# Side chains at the interface of a NusB minibinder

The target was the transcription antitermination protein NusB from Nitrosococcus oceani: MSNRRSKARTAALQGLYQWQLMGQDVDKIDIEFIVQDIRGIDHAYFQELLRGVPQRQGELDECLGPFLDRPINEVDPVECAILRIGAFELLCRPEIPYRVVLNEAIELAKRFGAEHGHRYVNGILDKVAQKVRATEFRSRALRRRLQT

The starting design was a 73-residue minibinder: SRIRELARRIAALNPEAEIFYRLVSAKPRPTPSERKLIARQVQYFLERYERQPGPRPEVIELARQLRDALLAQ

The predicted pose of the binder on its target:
């Protein structure tokens, strides 16, 4: 369990917020304002999120869209960035269990989101996971049933 | 607004911190979640700046006021 990856997600959230708000090229973001101690994070994973989310924005937003209750540009900008990180991990990092992706997104939303934002984030990403991780969901459901 | 004026004054004394003025000026009213995130970035700047040789007390005080103003509303 990597505290370094959780810190990388936190840093990526802060960088992606700047990108969303100002259209700033992610390669020009000054990381000293979003990472306190570069040695304390998984730097490679931070860079993958920071670059990968903008590169795949269209695909991520298309993936999230069917489950949103409003246009993505009306979602709270911090929660929007959290949703995009979560969608990226669900689509692009299949080796990360979906429950880990959801738990990390919920924790970011608790720390930085609006009141009750973690429930909103969890609800959206749970539906995305059911669609894009269907095999993982079916296996878990069967396991639960067999263990009763 | 007080948040914009504080950020402007920091940028005038320390141009590297112009990012805070840009962040708080991008829209009229940042949401509570946005204010928390910006305040965390101000806190990171403050912690790093205080450890540098010759930190200017006025920059430290303005940064603390900006962080507190962001978190108050």
């Amino acid at each position: 369990m990597s505290n370094r990856r959780s810190k990388a997600r936190t840093a990526a959230l802060q960088g992606l917020y700047q990108w969303q708000l100002m259209g700033q090229d992610v390669d020009k973001i000054d990381i000293e304002f979003i990472v306190q101690d570069i040695r304390g994070i998984d730097h490679a994973y931070f860079q993958e999120l920071l670059r990968g989310v903008p590169q795949r924005q269209g695909e991520l937003d298309e993936c999230l869209g069917p489950f949103l209750d409003r246009p993505i540009n009306e979602v709270d900008p911090v929660e929007c960035a959290i949703l995009r990180i979560g969608a990226f991990e669900l689509l692009c990092r299949p080796e990360i269990p979906y429950r880990v992706v959801l738990n990390e997104a919920i924790e970011l939303a608790k720390r930085f989101g609006a009141e009750h934002g973690h429930r909103y984030v969890n609800g959206i990403l749970d539906k995305v996971a059911q669609k894009v991780r269907a095999t993982e969901f079916r296996s878990r459901a069967l396991r639960r049933r067999l263990q009763t | 607004s007080r948040i914009r004026e504080l950020a402007r004054r920091i940028a005038a004394l320390n141009p590297e911190a112009e990012i805070f003025y840009r962040l708080v000026s991008a829209k009229p009213r940042p949401t509570p979640s946005e204010r928390k995130l910006i305040a965390r970035q101000v806190q990171y700047f403050l912690e790093r700046y205080e450890r540098q040789p010759g930190p200017r007390p006025e920059v430290i005080e303005l940064a603390r006021q900006l962080r507190d103003a962001l978190l108050a509303q």

The binder's second and third helices lay against a largely helical site. On the target, Leu13, Gln14, Tyr17, Val78 and Phe112 formed a central pocket, with Leu21, Met22 and Phe33 offering further nonpolar surface and the loop residues Asp76 and Gly113 offering hydrogen bonds. Every structure and every effect on binding described here was computed rather than measured.

## Around the target's Phe33 and Tyr17

The first round put glutamine in place of the binder's Ile19, which rested against the target's Gln18 and Phe33. Predicted affinity was essentially unchanged, and the starting design remained the running best. The glutamine kept the Phe33 contact and hydrogen-bonded to Gln18, while binder Gln41 lost its own bond to Gln18, so one bond may simply have been traded for another.

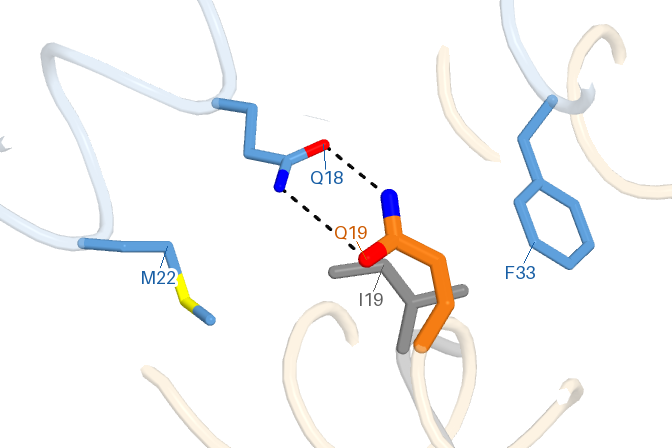
Glutamine (orange) in place of Ile19 (gray), with target Gln18, Met22 and Phe33 in blue. These views use one predicted model apiece and draw its polar contacts as dashes; the discussion ignores those that don't recur across predictions.

Next came histidine in place of Glu16, a binder loop residue near the like-charged target Glu32. The variant was far inferior by the score and could not be placed reliably on the target. Removing a repulsion might have been expected to help, so the contacts did not explain this result.

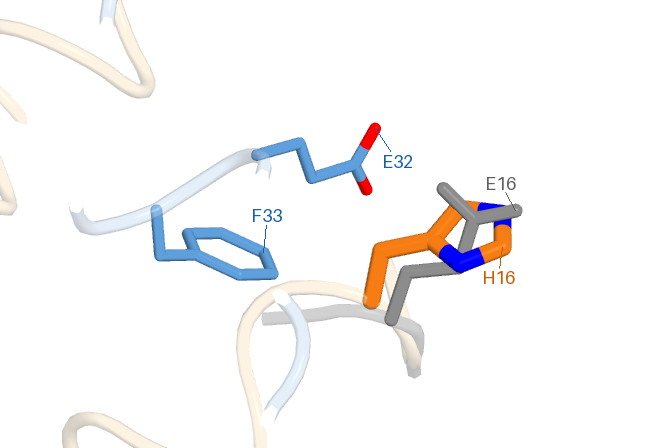
Histidine in place of Glu16, overlaid on the earlier pose beside target Glu32 and Phe33.

Round three tried leucine in place of binder Ile38, which leaned on target Tyr17. The score hardly moved. Leucine touched the same ring, suggesting that either branching pattern could cover it.

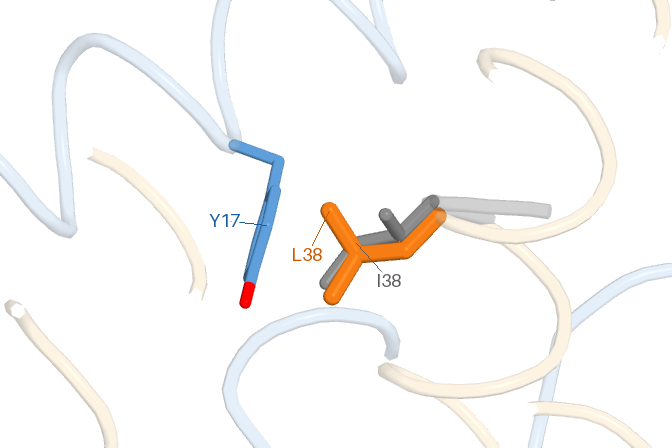
Leucine in place of Ile38, next to target Tyr17.

The binder's Glu34 hydrogen-bonded to target Tyr17 and lay against both that residue and Pro77. With lysine in its place, predicted affinity was far lower. No dependable bound arrangement emerged, but the loss of a hydrogen-bond acceptor, the reversed charge or both may have been responsible.

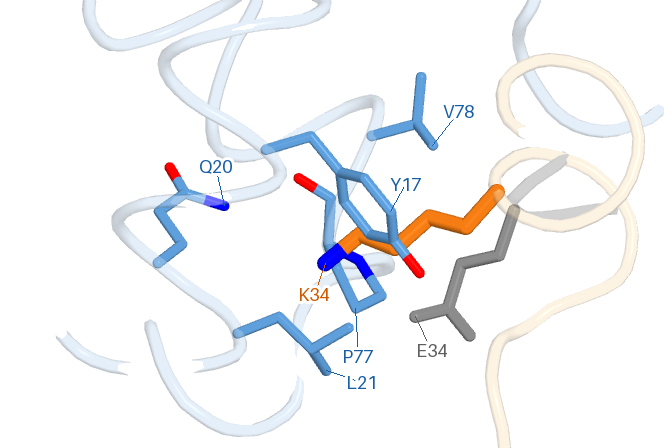
Lysine in place of Glu34, overlaid on the earlier pose near target Tyr17, Leu21 and Pro77.

Round five placed glutamate at binder position 23, where leucine had touched target Tyr17 and Met22. The replacement was computed to be roughly neutral. Glutamate lay along target Leu21 and Met22, perhaps using its methylene groups for contact while its charge stayed in water.

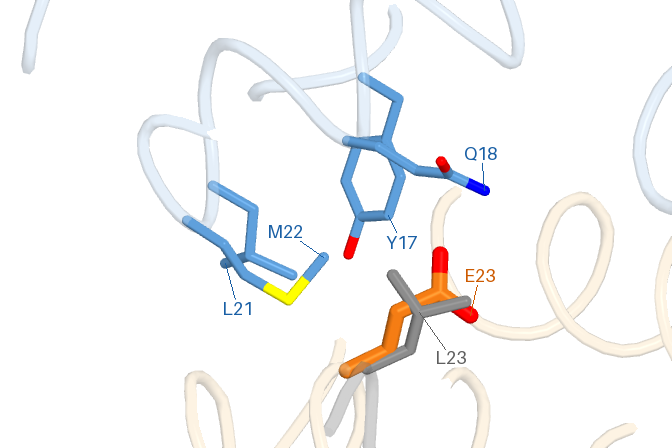
Glutamate in place of Leu23, among target Tyr17, Gln18, Leu21 and Met22.

## The central pocket and its rim

Still working from the starting design, round six put tryptophan in place of Arg40, which contacted target Gln14 and Phe112 and sat near the positive charge of target Arg111. Predicted affinity was higher, and this became the running best. The indole kept both contacts and reached target Thr10. A broader nonpolar face and relief of charge repulsion probably both contributed, though this round could not separate them.

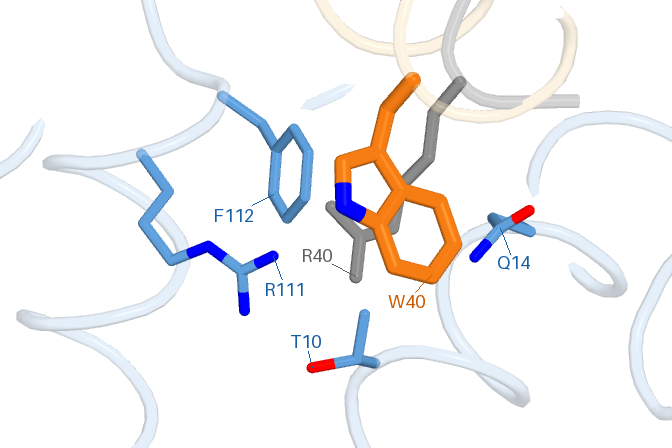
Tryptophan in place of Arg40, with target Thr10, Gln14, Arg111 and Phe112.

With Trp40 carried forward, valine was tried in place of binder Glu34, the partner of target Tyr17 and Pro77. This was computed to be unfavorable. Valine touched both residues but could not hydrogen-bond to Tyr17, and binder Ile38 also lost contact with that ring. Nonpolar contact alone apparently did not replace what glutamate supplied.

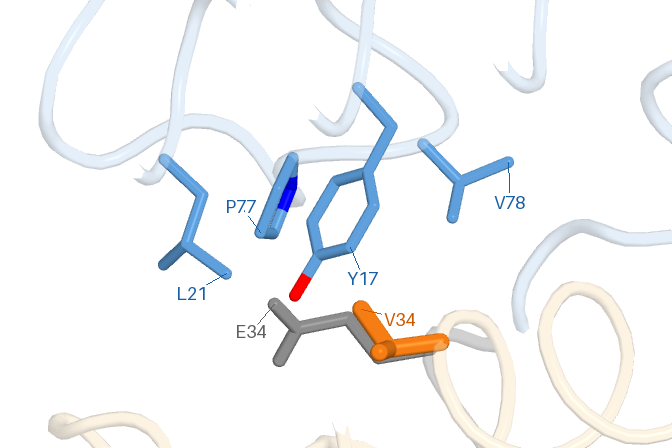
Valine in place of Glu34, near target Tyr17, Pro77 and Val78.

Round eight introduced isoleucine in place of binder Ser33, which hydrogen-bonded to target Asp76 and nestled against target Val78 and Gly113. Predicted affinity was much lower, and the binder's placement became uncertain. A plausible reading is that isoleucine, lacking a hydroxyl, gave up the bond and crowded a spot suited to a small residue.

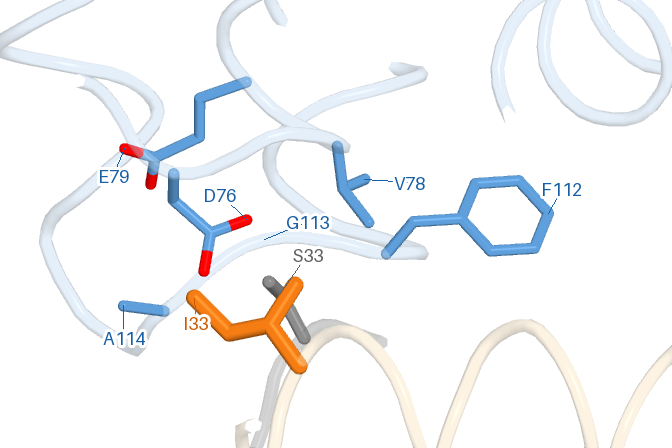
Isoleucine in place of Ser33, overlaid on the earlier pose by target Asp76, Val78 and Gly113.

Phenylalanine then went in place of binder Leu37, which occupied the pocket formed by target Leu13, Gln14, Tyr17, Val78 and Phe112. The variant was superior by the score, so Phe37 joined Trp40 in the running best. The ring met the same residues, probably filling the space more fully between two aromatic neighbors. Elsewhere, binder Arg22 gained a hydrogen bond to the backbone of target Lys28.

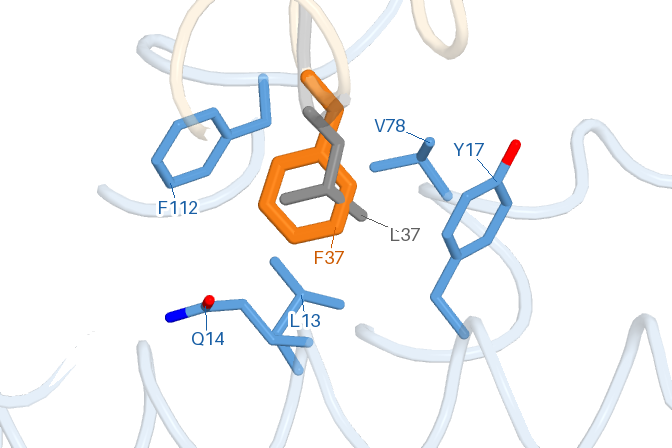
Phenylalanine in place of Leu37, surrounded by target Leu13, Gln14, Tyr17, Val78 and Phe112.

## The periphery and the aromatic contacts

Round ten put alanine in place of binder Glu50, which had no consistent contact with the target. Predicted affinity stayed about level, and the replacement was not kept. Alanine found no lasting partner either, as would be expected outside the interface.

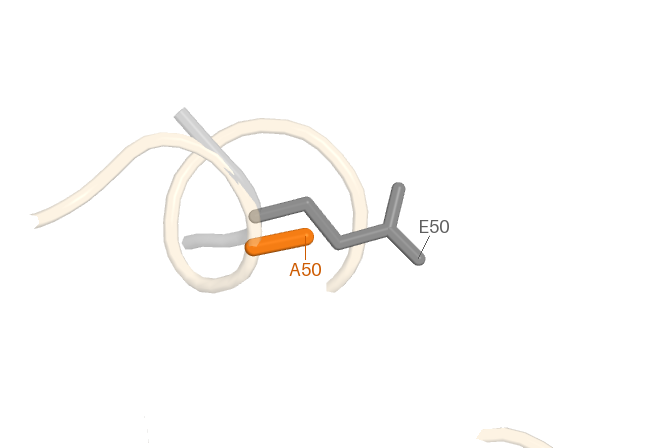
Alanine in place of Glu50, with no target residue near enough to draw.

Next was tyrosine in place of binder Phe20, whose ring met target Phe33. It was inferior to the running best by the score. The ring contact survived, but binder Arg22 lost its bond to target Lys28, and binder Ser33 drew away from target Val78. The added hydroxyl found no partner on the target and may have nudged the binder out of position.

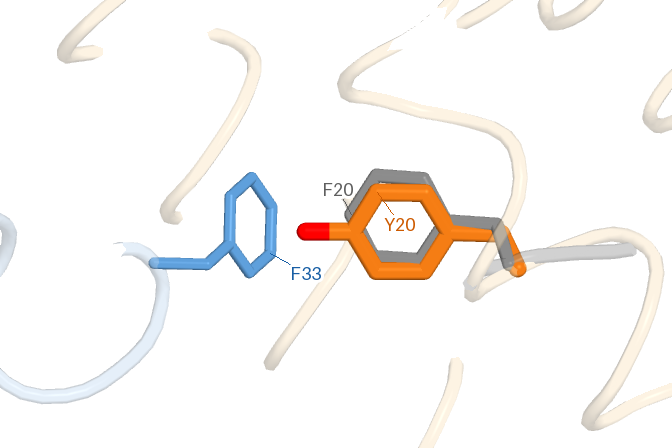
Tyrosine in place of Phe20, beside target Phe33.

Tyrosine was also tried in place of binder Phe37, within the pocket around target Leu13, Tyr17 and Phe112. This was computed to be strongly unfavorable. The tyrosine hydrogen-bonded to the backbone of target Gln14, yet binder Thr31 lost its bond to target Asp76, and binder Ser33 left target Val78 and Gly113. Accommodating a hydroxyl in a mostly nonpolar pocket seemingly cost more than the new bond returned.

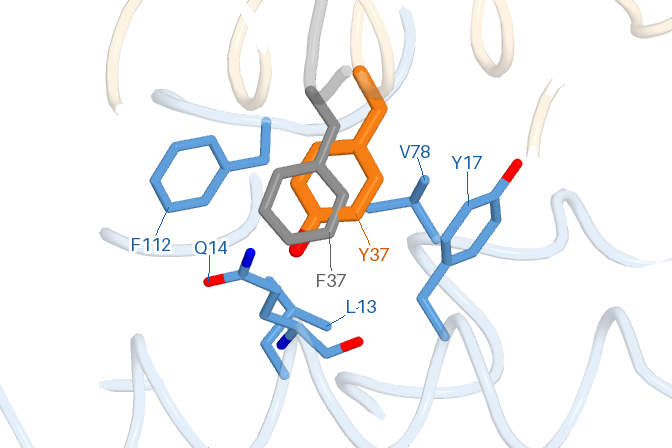
Tyrosine in place of Phe37, with target Leu13, Gln14, Tyr17, Val78 and Phe112.

Round thirteen put tyrosine in place of binder Glu34, still bonded to target Tyr17 and resting on Pro77. Predicted affinity was far lower, with no trustworthy model of the complex. Since lysine, valine and tyrosine all fell short here, the position likely depended on glutamate's particular combination of reach, charge and hydrogen bonding.

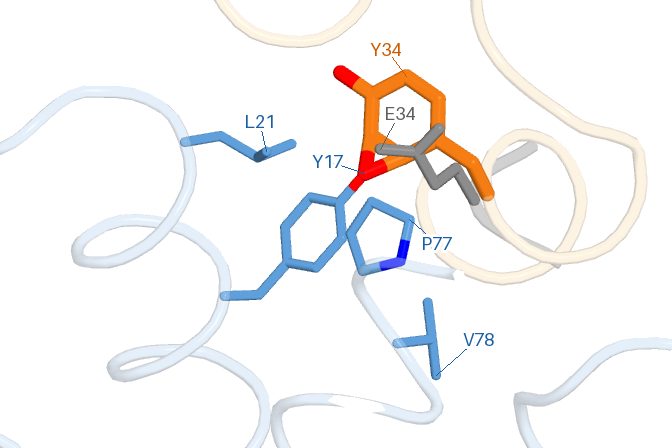
Tyrosine in place of Glu34, overlaid on the earlier pose near target Tyr17, Leu21 and Pro77.

## Along the target's loops

The binder's Lys36 lay across target Phe112 and hydrogen-bonded to the backbone of target Gly113. Valine in its place was far inferior by the score. It only grazed target Arg111, and binder Trp40 lost contact with target Thr10 and Gln14. Valine was presumably too short, and had no side-chain donor to hold this loop.

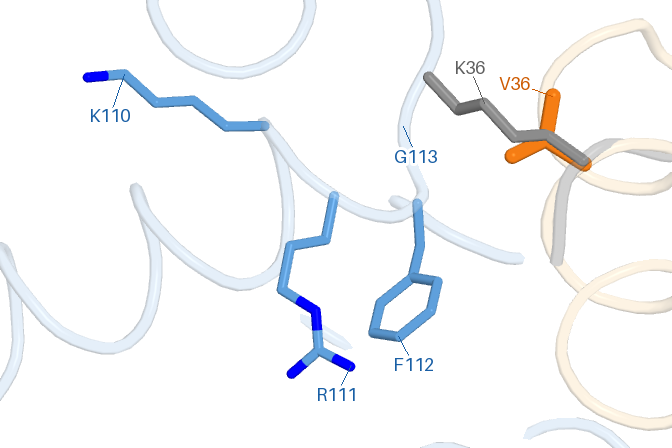
Valine in place of Lys36, facing target Arg111, Phe112 and Gly113.

Another round tried glutamine in place of binder Tyr44, which had initially lain along target residues Phe33 to Gln36 but now only brushed target Asp37. The replacement was computed to be favorable and entered the running best. Glutamine made no persistent target contact, so the contacts left the gain unexplained.

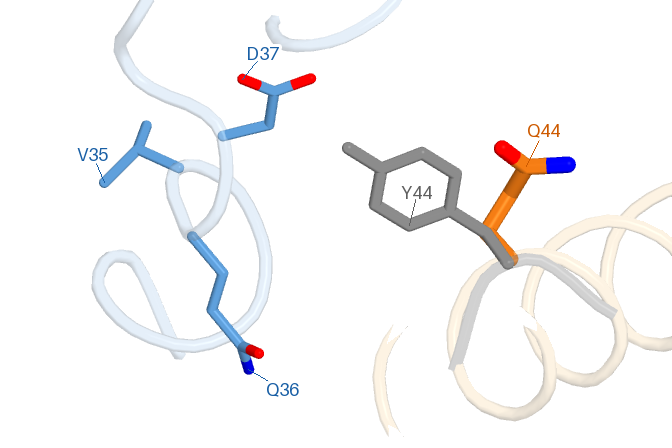
Glutamine in place of Tyr44, near target Val35, Gln36 and Asp37.

On that background, arginine went in place of binder Lys36, the link to target Phe112 and Gly113. Predicted affinity was about the same, and lysine stayed. Arginine gave up the Phe112 contact but preserved the bond to the Gly113 backbone. Set beside valine, this suggested that a long hydrogen-bond donor was the main requirement.

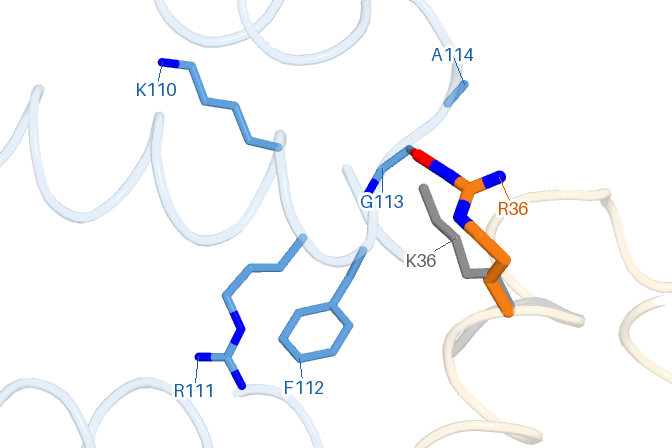
Arginine in place of Lys36, facing target Arg111, Phe112, Gly113 and Ala114.

## The interface as a whole

The best design of the series carried phenylalanine in place of Leu37, tryptophan in place of Arg40 and glutamine in place of Tyr44. Its predicted affinity was far higher than that of the start, and its interface was modelled with confidence.

Its sequence was: SRIRELARRIAALNPEAEIFYRLVSAKPRPTPSERKFIAWQVQQFLERYERQPGPRPEVIELARQLRDALLAQ

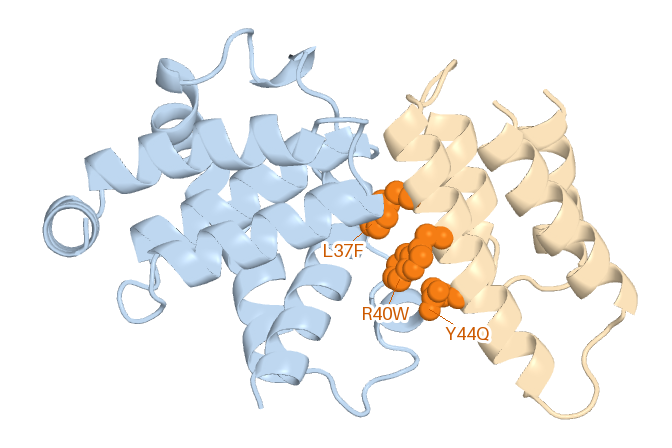
The final complex, with the target pale blue, the binder pale orange and the side chains that differ from the start as orange spheres.

Against this target, the predictions favored an aromatic core on the binder's third helix: phenylalanine at 37 in the central pocket, and tryptophan at 40 over target Thr10 and Phe112. Around it they favored specific polar partners, namely a small serine at 33 for target Asp76, glutamate at 34 for target Tyr17, and lysine or arginine at 36 for the backbone of target Gly113. They also preferred phenylalanine at binder position 20 against target Phe33 and, for unclear reasons, glutamate over histidine at 16 and glutamine over tyrosine at 44.

Binder positions 19, 23, 38 and 50 each tolerated the one alternative tried. The changes to avoid, by these predictions, were adding a hydroxyl to the ring at 20 or 37 and giving up the hydrogen-bonding side chains at 33, 34 or 36 for nonpolar or ill-matched ones.